How does a small helical protein hold on to a surface that is part oil and part charge? The target, a peptide maturation system acyl carrier-related protein from Dorea, presents hydrophobic side chains bordered by acidic and basic ones. Covering the former sheds water, but may strip it from the latter too.

Target sequence: MEIEKKLEDIFRYVGIDFGVNEKLRGENLLGIKIGLKARDLLIIYLKIEKMFKIKIPEKAIVNGEFNTYWSILNIIKNEKGIK

Starting binder: MEKTAEEVIDEALDEVIEFPAEDEEDEELAEELREQLYEAIKYANPKDAKKLNKLAEELFKMREEDDPDDWELFVIIVKIIRRLRDVLKRKKNQ

The binder's fourth helix lies along this site, with its first helix alongside. All structures and changes in binding here are predicted by computer, not measured. Each mutant is compared with the template, the best design so far, and its mutations carry forward only if it ranks higher. Mutations always name binder residues.

## Mutant 1

What does P20→Y + A21→V + R85→K do? P20 rests on target L42, A21 has no steady partner, and R85 forms a salt bridge with target E49.

Result: Predicted affinity is higher, and this becomes the template. V21 settles against target L42 and I43, while Y20 and K85 make only glancing contacts. The added hydrophobic cover is a plausible cause, though the mutations are not separated.

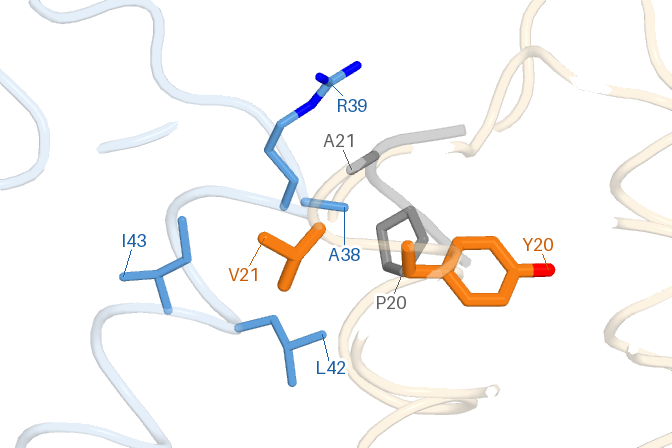
A21→V and P20→Y near target R39, L42 and I43, with old side chains gray, new ones orange and target residues blue. These views use one predicted model apiece and draw its polar contacts as dashes; some don't hold up in repeat predictions, and the text doesn't count them.

## Mutant 2

What follows from D70→W + I77→Y + R83→Y? D70 lies against target L30, K37 and A38, pairing with K37 and hydrogen-bonding to the A38 backbone. I77 touches target L42, and R83 pairs with target E58.

Result: A large predicted loss. Both salt bridges and the hydrogen bond disappear, and V21 leaves L42. The aromatic rings apparently cannot repay those losses.

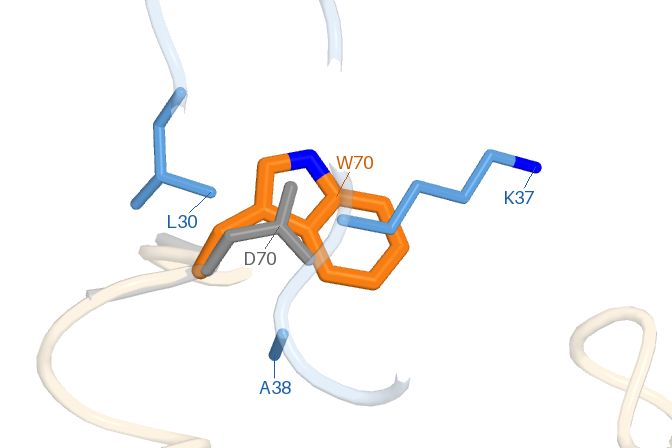
D70→W beside target L30, K37 and A38.

## Mutant 3

How about D70→H + K79→R? D70 holds target K37 and A38, while K79 grazes target E58 and V62.

Result: The rank is about the same, so the template stays. H70 loses the salt bridge but keeps the backbone hydrogen bond, and R79 pairs with E58. One charge pair may offset the other, or neither may matter much.

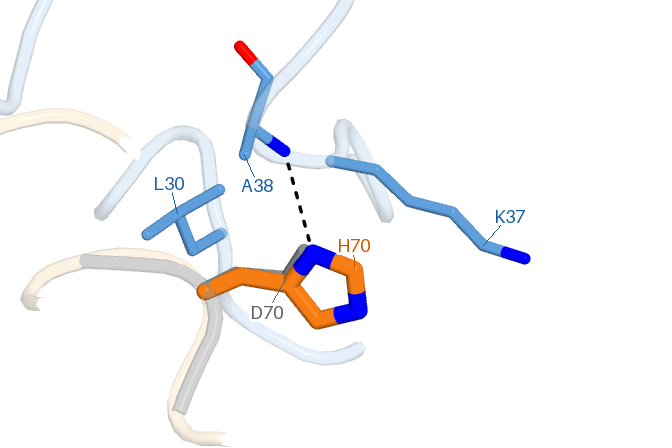
D70→H beside target L30, K37 and A38.

## Mutant 4

What happens with A49→L + I77→R? Binder A49, in the third helix, has no steady target contact; I77 sits on target L42.

Result: Predicted affinity is far lower. R77 still reaches L42, but the binder shifts, pulling I17 off target L46 and V21 off L42 and I43. A charge probably suits this oily patch poorly, though L49 could also disturb the fold.

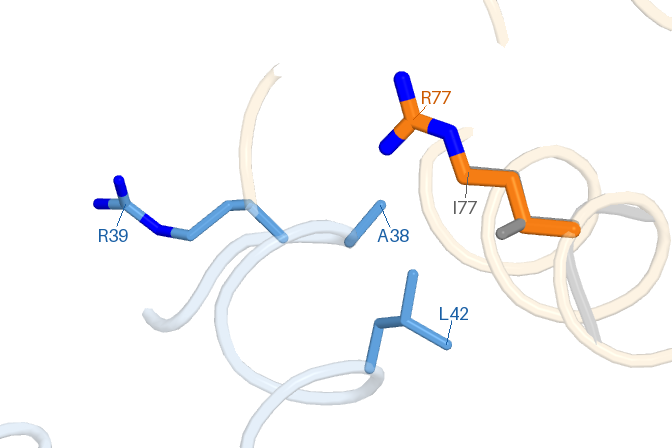
I77→R near target A38, R39 and L42.

## Mutant 5

Where does Y20→W + I77→V lead? Y20 brushes target R39 and L42, and I77 leans on L42.

Result: This mutant ranks far lower. Both new residues keep similar contacts, yet V21 loses L42 and binder L73 loses target A38. A shorter valine or a bulkier tryptophan may unsettle the neighboring packing.

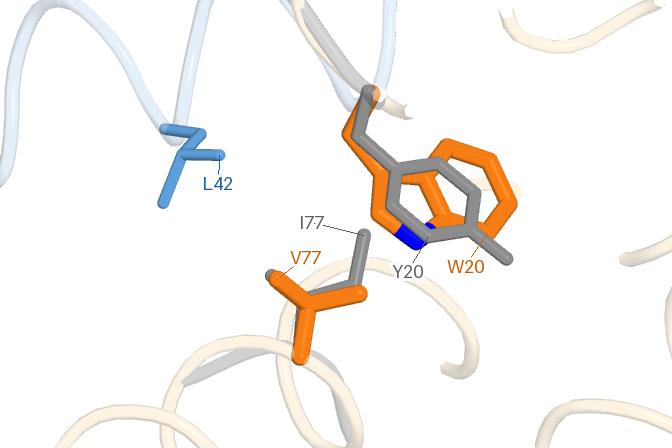
Y20→W and I77→V around target L42.

## Mutant 6

What comes of F19→L + R82→I? F19 has no steady target partner. R82 touches target K55 and hydrogen-bonds to target Y45 and the I56 backbone.

Result: A predicted gain, making this the template. I82 gives up those bonds and lies against target E58, while binder V78 gains target I61 and K85 pairs with target E49. Removing a long, charged side chain may let the helix seat better, although L19 could contribute without touching the target.

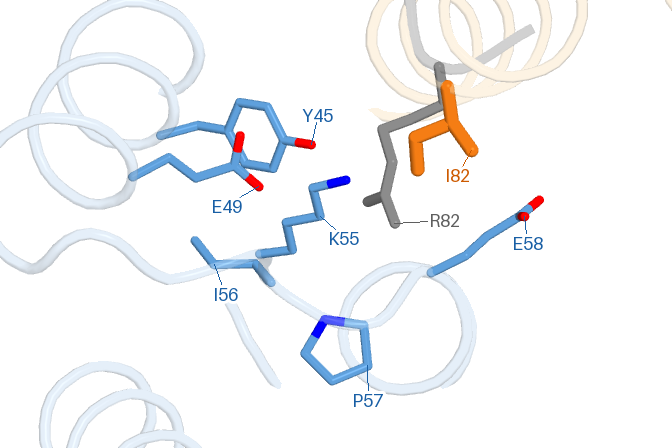
R82→I among target Y45, K55, I56 and E58.

## Mutant 7

How does L29→D + I77→R + K79→R fare? L29, in the second helix, makes no steady target contact. I77 covers target L42, and K79 skims target E58 and V62.

Result: Predicted affinity is much lower. R79 pairs with E58, but R77 hardly reaches L42. V21 loses target L42, I43 and a backbone hydrogen bond to target R39, which it makes in this template. The new salt bridge seems unable to compensate.

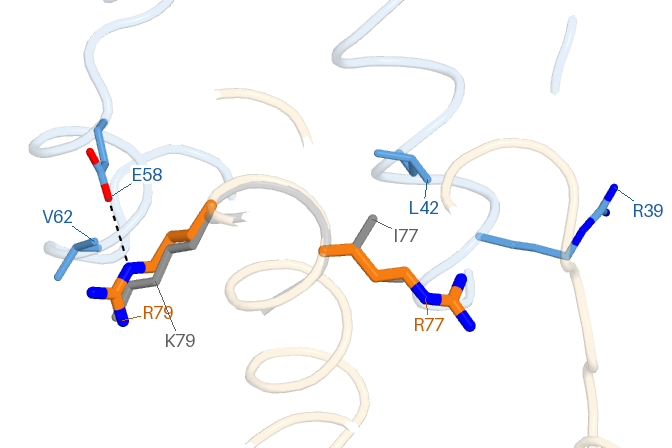
K79→R and I77→R near target R39, L42, E58 and V62.

## Mutant 8

And D70→H + I77→R? D70 engages target K37 and A38, and I77 meets target L42.

Result: It ranks far lower. H70 keeps the backbone hydrogen bond and R77 touches L42, but V21 again loses its hold. Since H70 is tolerated in mutant 3, suspicion falls on arginine, whose charge may be unwelcome between L42 and the positive target R39.

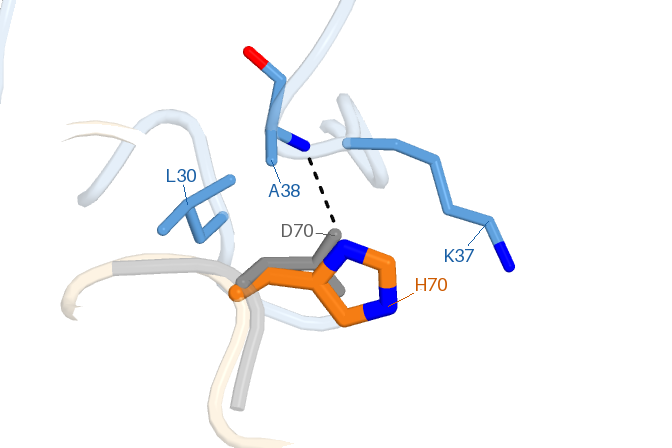
D70→H next to target L30, K37 and A38.

## Mutant 9

What should we expect from L29→D + D70→H + W71→Q? L29 has no steady partner, D70 pairs with target K37, and W71 nestles among target L30, L41, G64 and F66.

Result: The predicted loss is large. H70 drops the salt bridge, and Q71 only skims the pocket. A small polar amide likely cannot replace tryptophan's broad ring, though D29 may also cost something.

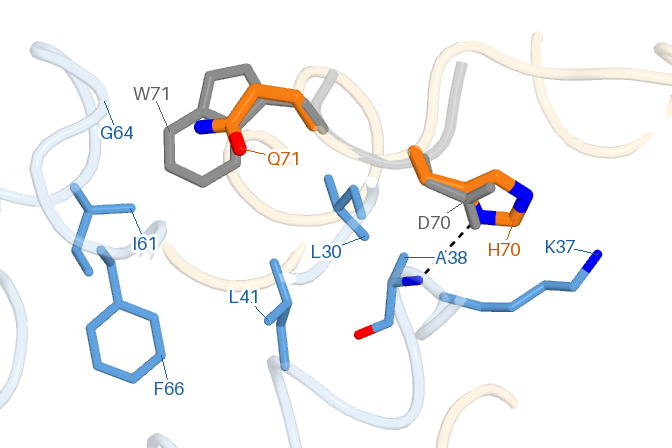
D70→H and W71→Q near target L30, K37, L41 and F66.

## Mutant 10

What about Y20→P + L29→D + A30→Y? Y20 lightly touches target R39 and L42; binder L29 and A30 have no steady target contacts.

Result: Predicted affinity falls far lower. None of the new residues engages the target, and V21 loses R39 and L42. Proline may constrain the backbone that positions V21, or the second-helix changes may act through the fold.

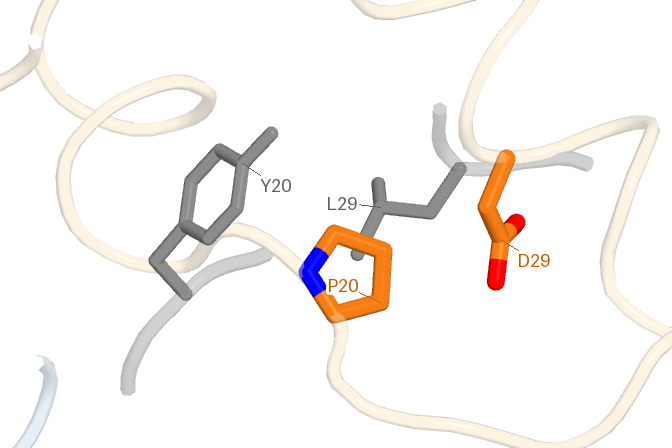
Y20→P and L29→D, with the old binder laid onto the new pose and no target residue near enough to draw.

## Mutant 11

How does A49→L + W71→Q compare? Binder A49 lacks a steady partner, whereas W71 lies against target L30, L41, G64 and F66.

Result: It ranks much lower. Q71 again makes only faint contact, and I17 loses target L46, although binder L33 reaches it instead. Two losses with Q71 suggest the pocket needs a large hydrophobic group, but L49 also appears in an earlier loss.

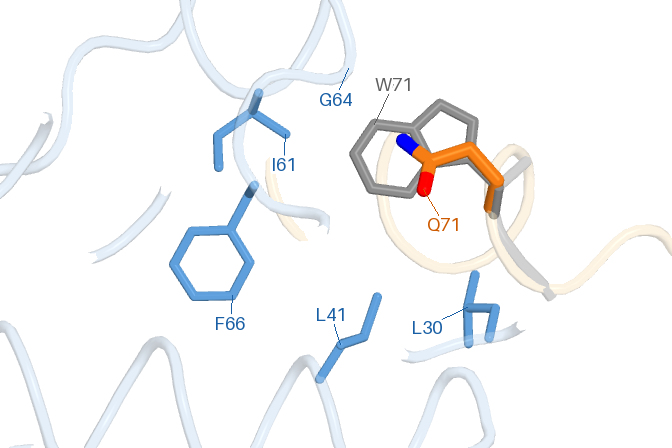
W71→Q among target L30, L41, G64 and F66.

## Mutant 12

What does D70→H + K79→R do on the present template? D70 still pairs with target K37, and K79 still grazes target E58 and V62.

Result: The rank is essentially unchanged, and the template stays. As before, H70 keeps the bond to the target A38 backbone and R79 pairs with E58. The K37 salt bridge looks dispensable, at least alongside R79.

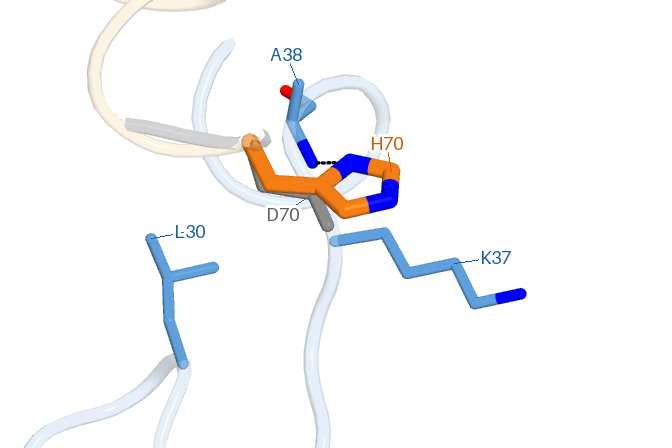
D70→H against target L30, K37 and A38.

## Mutant 13

What is the effect of I17→W + D70→V? I17 rests on target L46, and D70 bonds to target K37 and A38.

Result: A steep predicted loss. W17 spans target L42 and L46, but V21 loses its contacts, perhaps crowded out by the ring. V70 stays in place with a side chain that can form neither of aspartate's bonds.

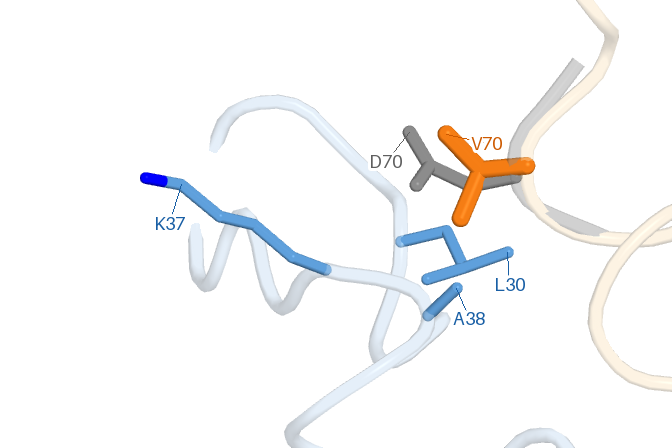
D70→V beside target L30, K37 and A38.

## Mutant 14

Where does I17→T + Y20→P leave us? I17 covers target L46, while Y20 brushes target R39 and L42.

Result: Predicted affinity is far lower. P20 meets R39, but T17 has no steady contact and V21 comes away. Smaller and more polar than isoleucine, threonine is probably a poor partner for L46; proline may add to the damage.

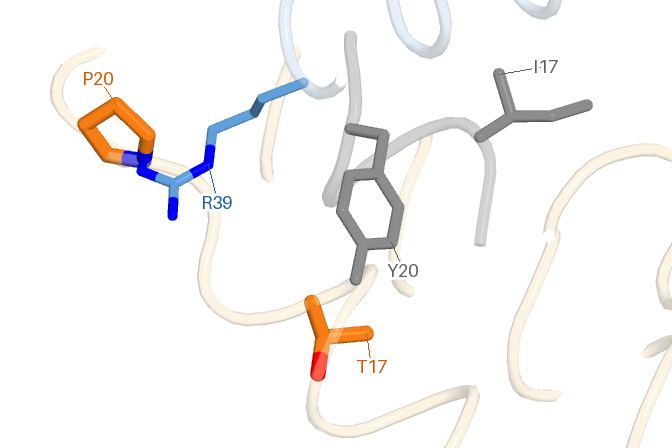
Y20→P and I17→T, with target R39 drawn and the old binder laid onto the new pose.

## Mutant 15

What does F74→M + V78→F bring? F74 sits centrally among target A38, L41, L42, Y45, I61 and F66. V78, one turn along, touches Y45 and I61.

Result: The mutant ranks far lower. M74 keeps only A38 and L41, F78 takes over much of the pocket, and D70 loses A38. Moving the ring along the helix seems to pry that end away.

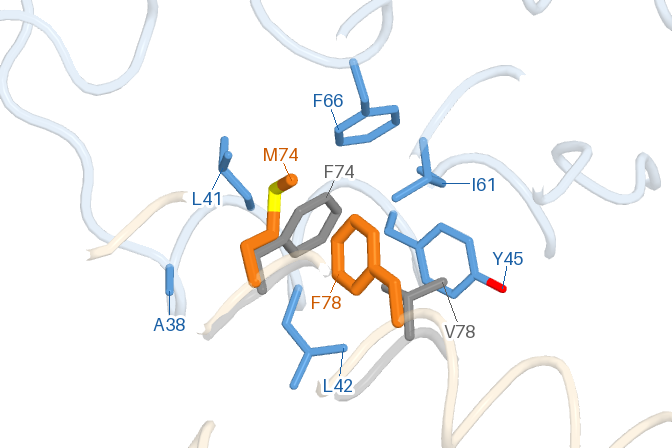
F74→M and V78→F among target L41, L42, Y45, I61 and F66.

## Mutant 16

How will Y20→F + V78→L + I82→K do? Y20 skims target R39 and L42, V78 meets target Y45 and I61, and I82 lies against target E58.

Result: There is a large predicted loss. F20 and L78 keep similar contacts, and K82 restores hydrogen bonds to target Y45 and I56. However, V21 loses its bond to R39 and binder V75 leaves I61. As mutant 6 also suggests, polar bonds from position 82 may be worth less than snug packing nearby.

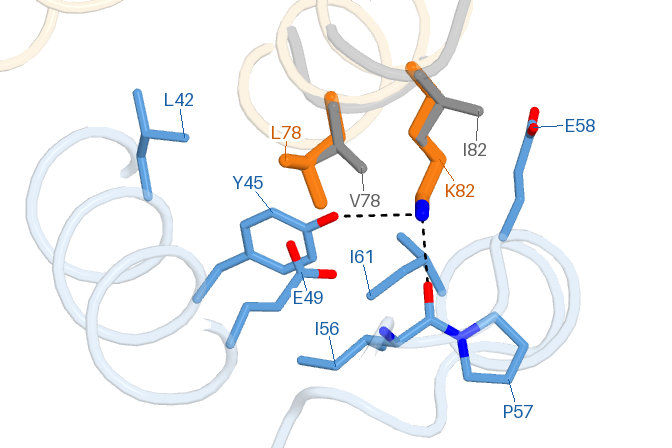
I82→K and V78→L near target Y45, I56, E58 and I61.

## Mutant 17

What follows Y20→P + V21→A + D70→Y? Y20 grazes target R39 and L42; V21 holds R39, L42 and I43; D70 bonds to target K37 and A38.

Result: Predicted affinity is much lower, and the binder shifts. P20 and A21 make no steady contact, and Y70 forms neither polar bond. Weakening both helices' footholds together likely explains it.

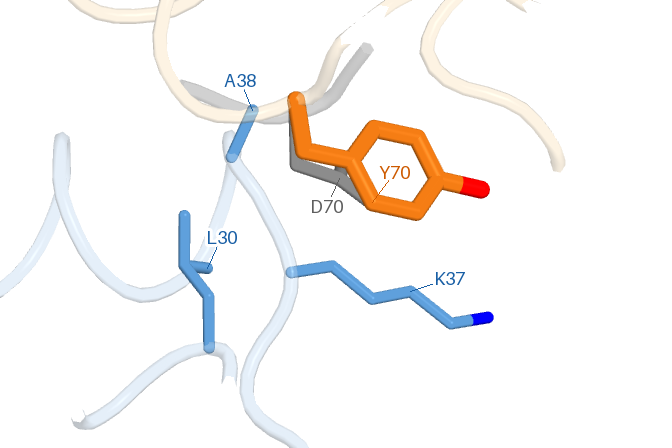
D70→Y near target L30, K37 and A38.

## Mutant 18

And what of D70→Y + F74→W? D70 bonds to target K37 and A38, and F74 fills the central pocket around target L41 and Y45.

Result: It ranks far lower. W74 touches the same residues as phenylalanine, but V75 loses target I61 and Y70 lacks both polar bonds. Either an oversized ring or those missing bonds could be responsible.

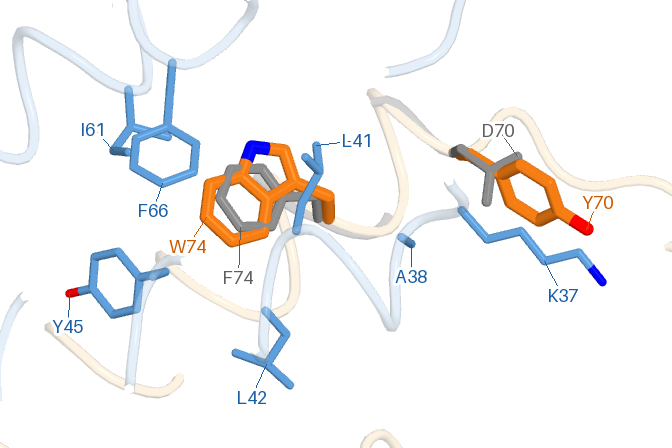
F74→W and D70→Y near target K37, A38, L41, Y45 and F66.

## What this target wants

The best design is mutant 6, carrying F19→L + P20→Y + A21→V + R82→I + R85→K. It ranks far higher than the start, with a confidently predicted interface.

Final binder: MEKTAEEVIDEALDEVIELYVEDEEDEELAEELREQLYEAIKYANPKDAKKLNKLAEELFKMREEDDPDDWELFVIIVKIIIRLKDVLKRKKNQ

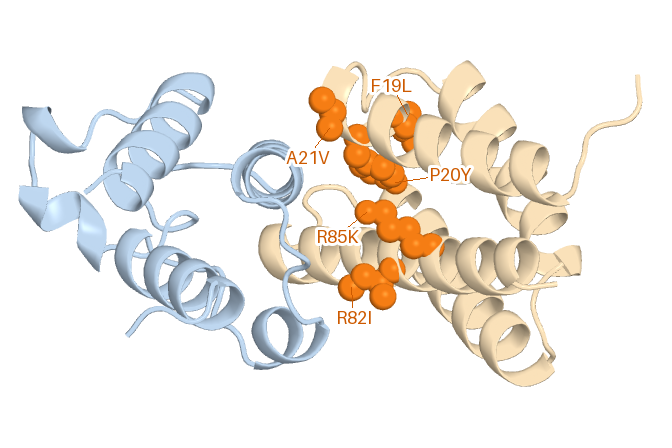
The final complex, with the target pale blue, the binder pale orange and side chains that differ from the start as orange spheres.

The predictions favor a closely fitted hydrophobic center: binder W71 in the target's L30, L41 and F66 pocket, F74 beside it, I77 on target L42, and compact V75 and V78 against target I61. The first helix extends this cover, with I17 on target L46 and V21 on target L42 and I43.

At the rim, they favor aspartate or histidine at binder position 70, able to hydrogen-bond to the target A38 backbone, and isoleucine over a long basic residue at 82. Binder R83 and K85 meet target E58 and E49.

Since mutations always come in groups, single-position lessons remain inferences. The predictions argue against charge at 77, a small polar residue at 17 or 71, proline at 20, and extra bulk that trades away an existing fit.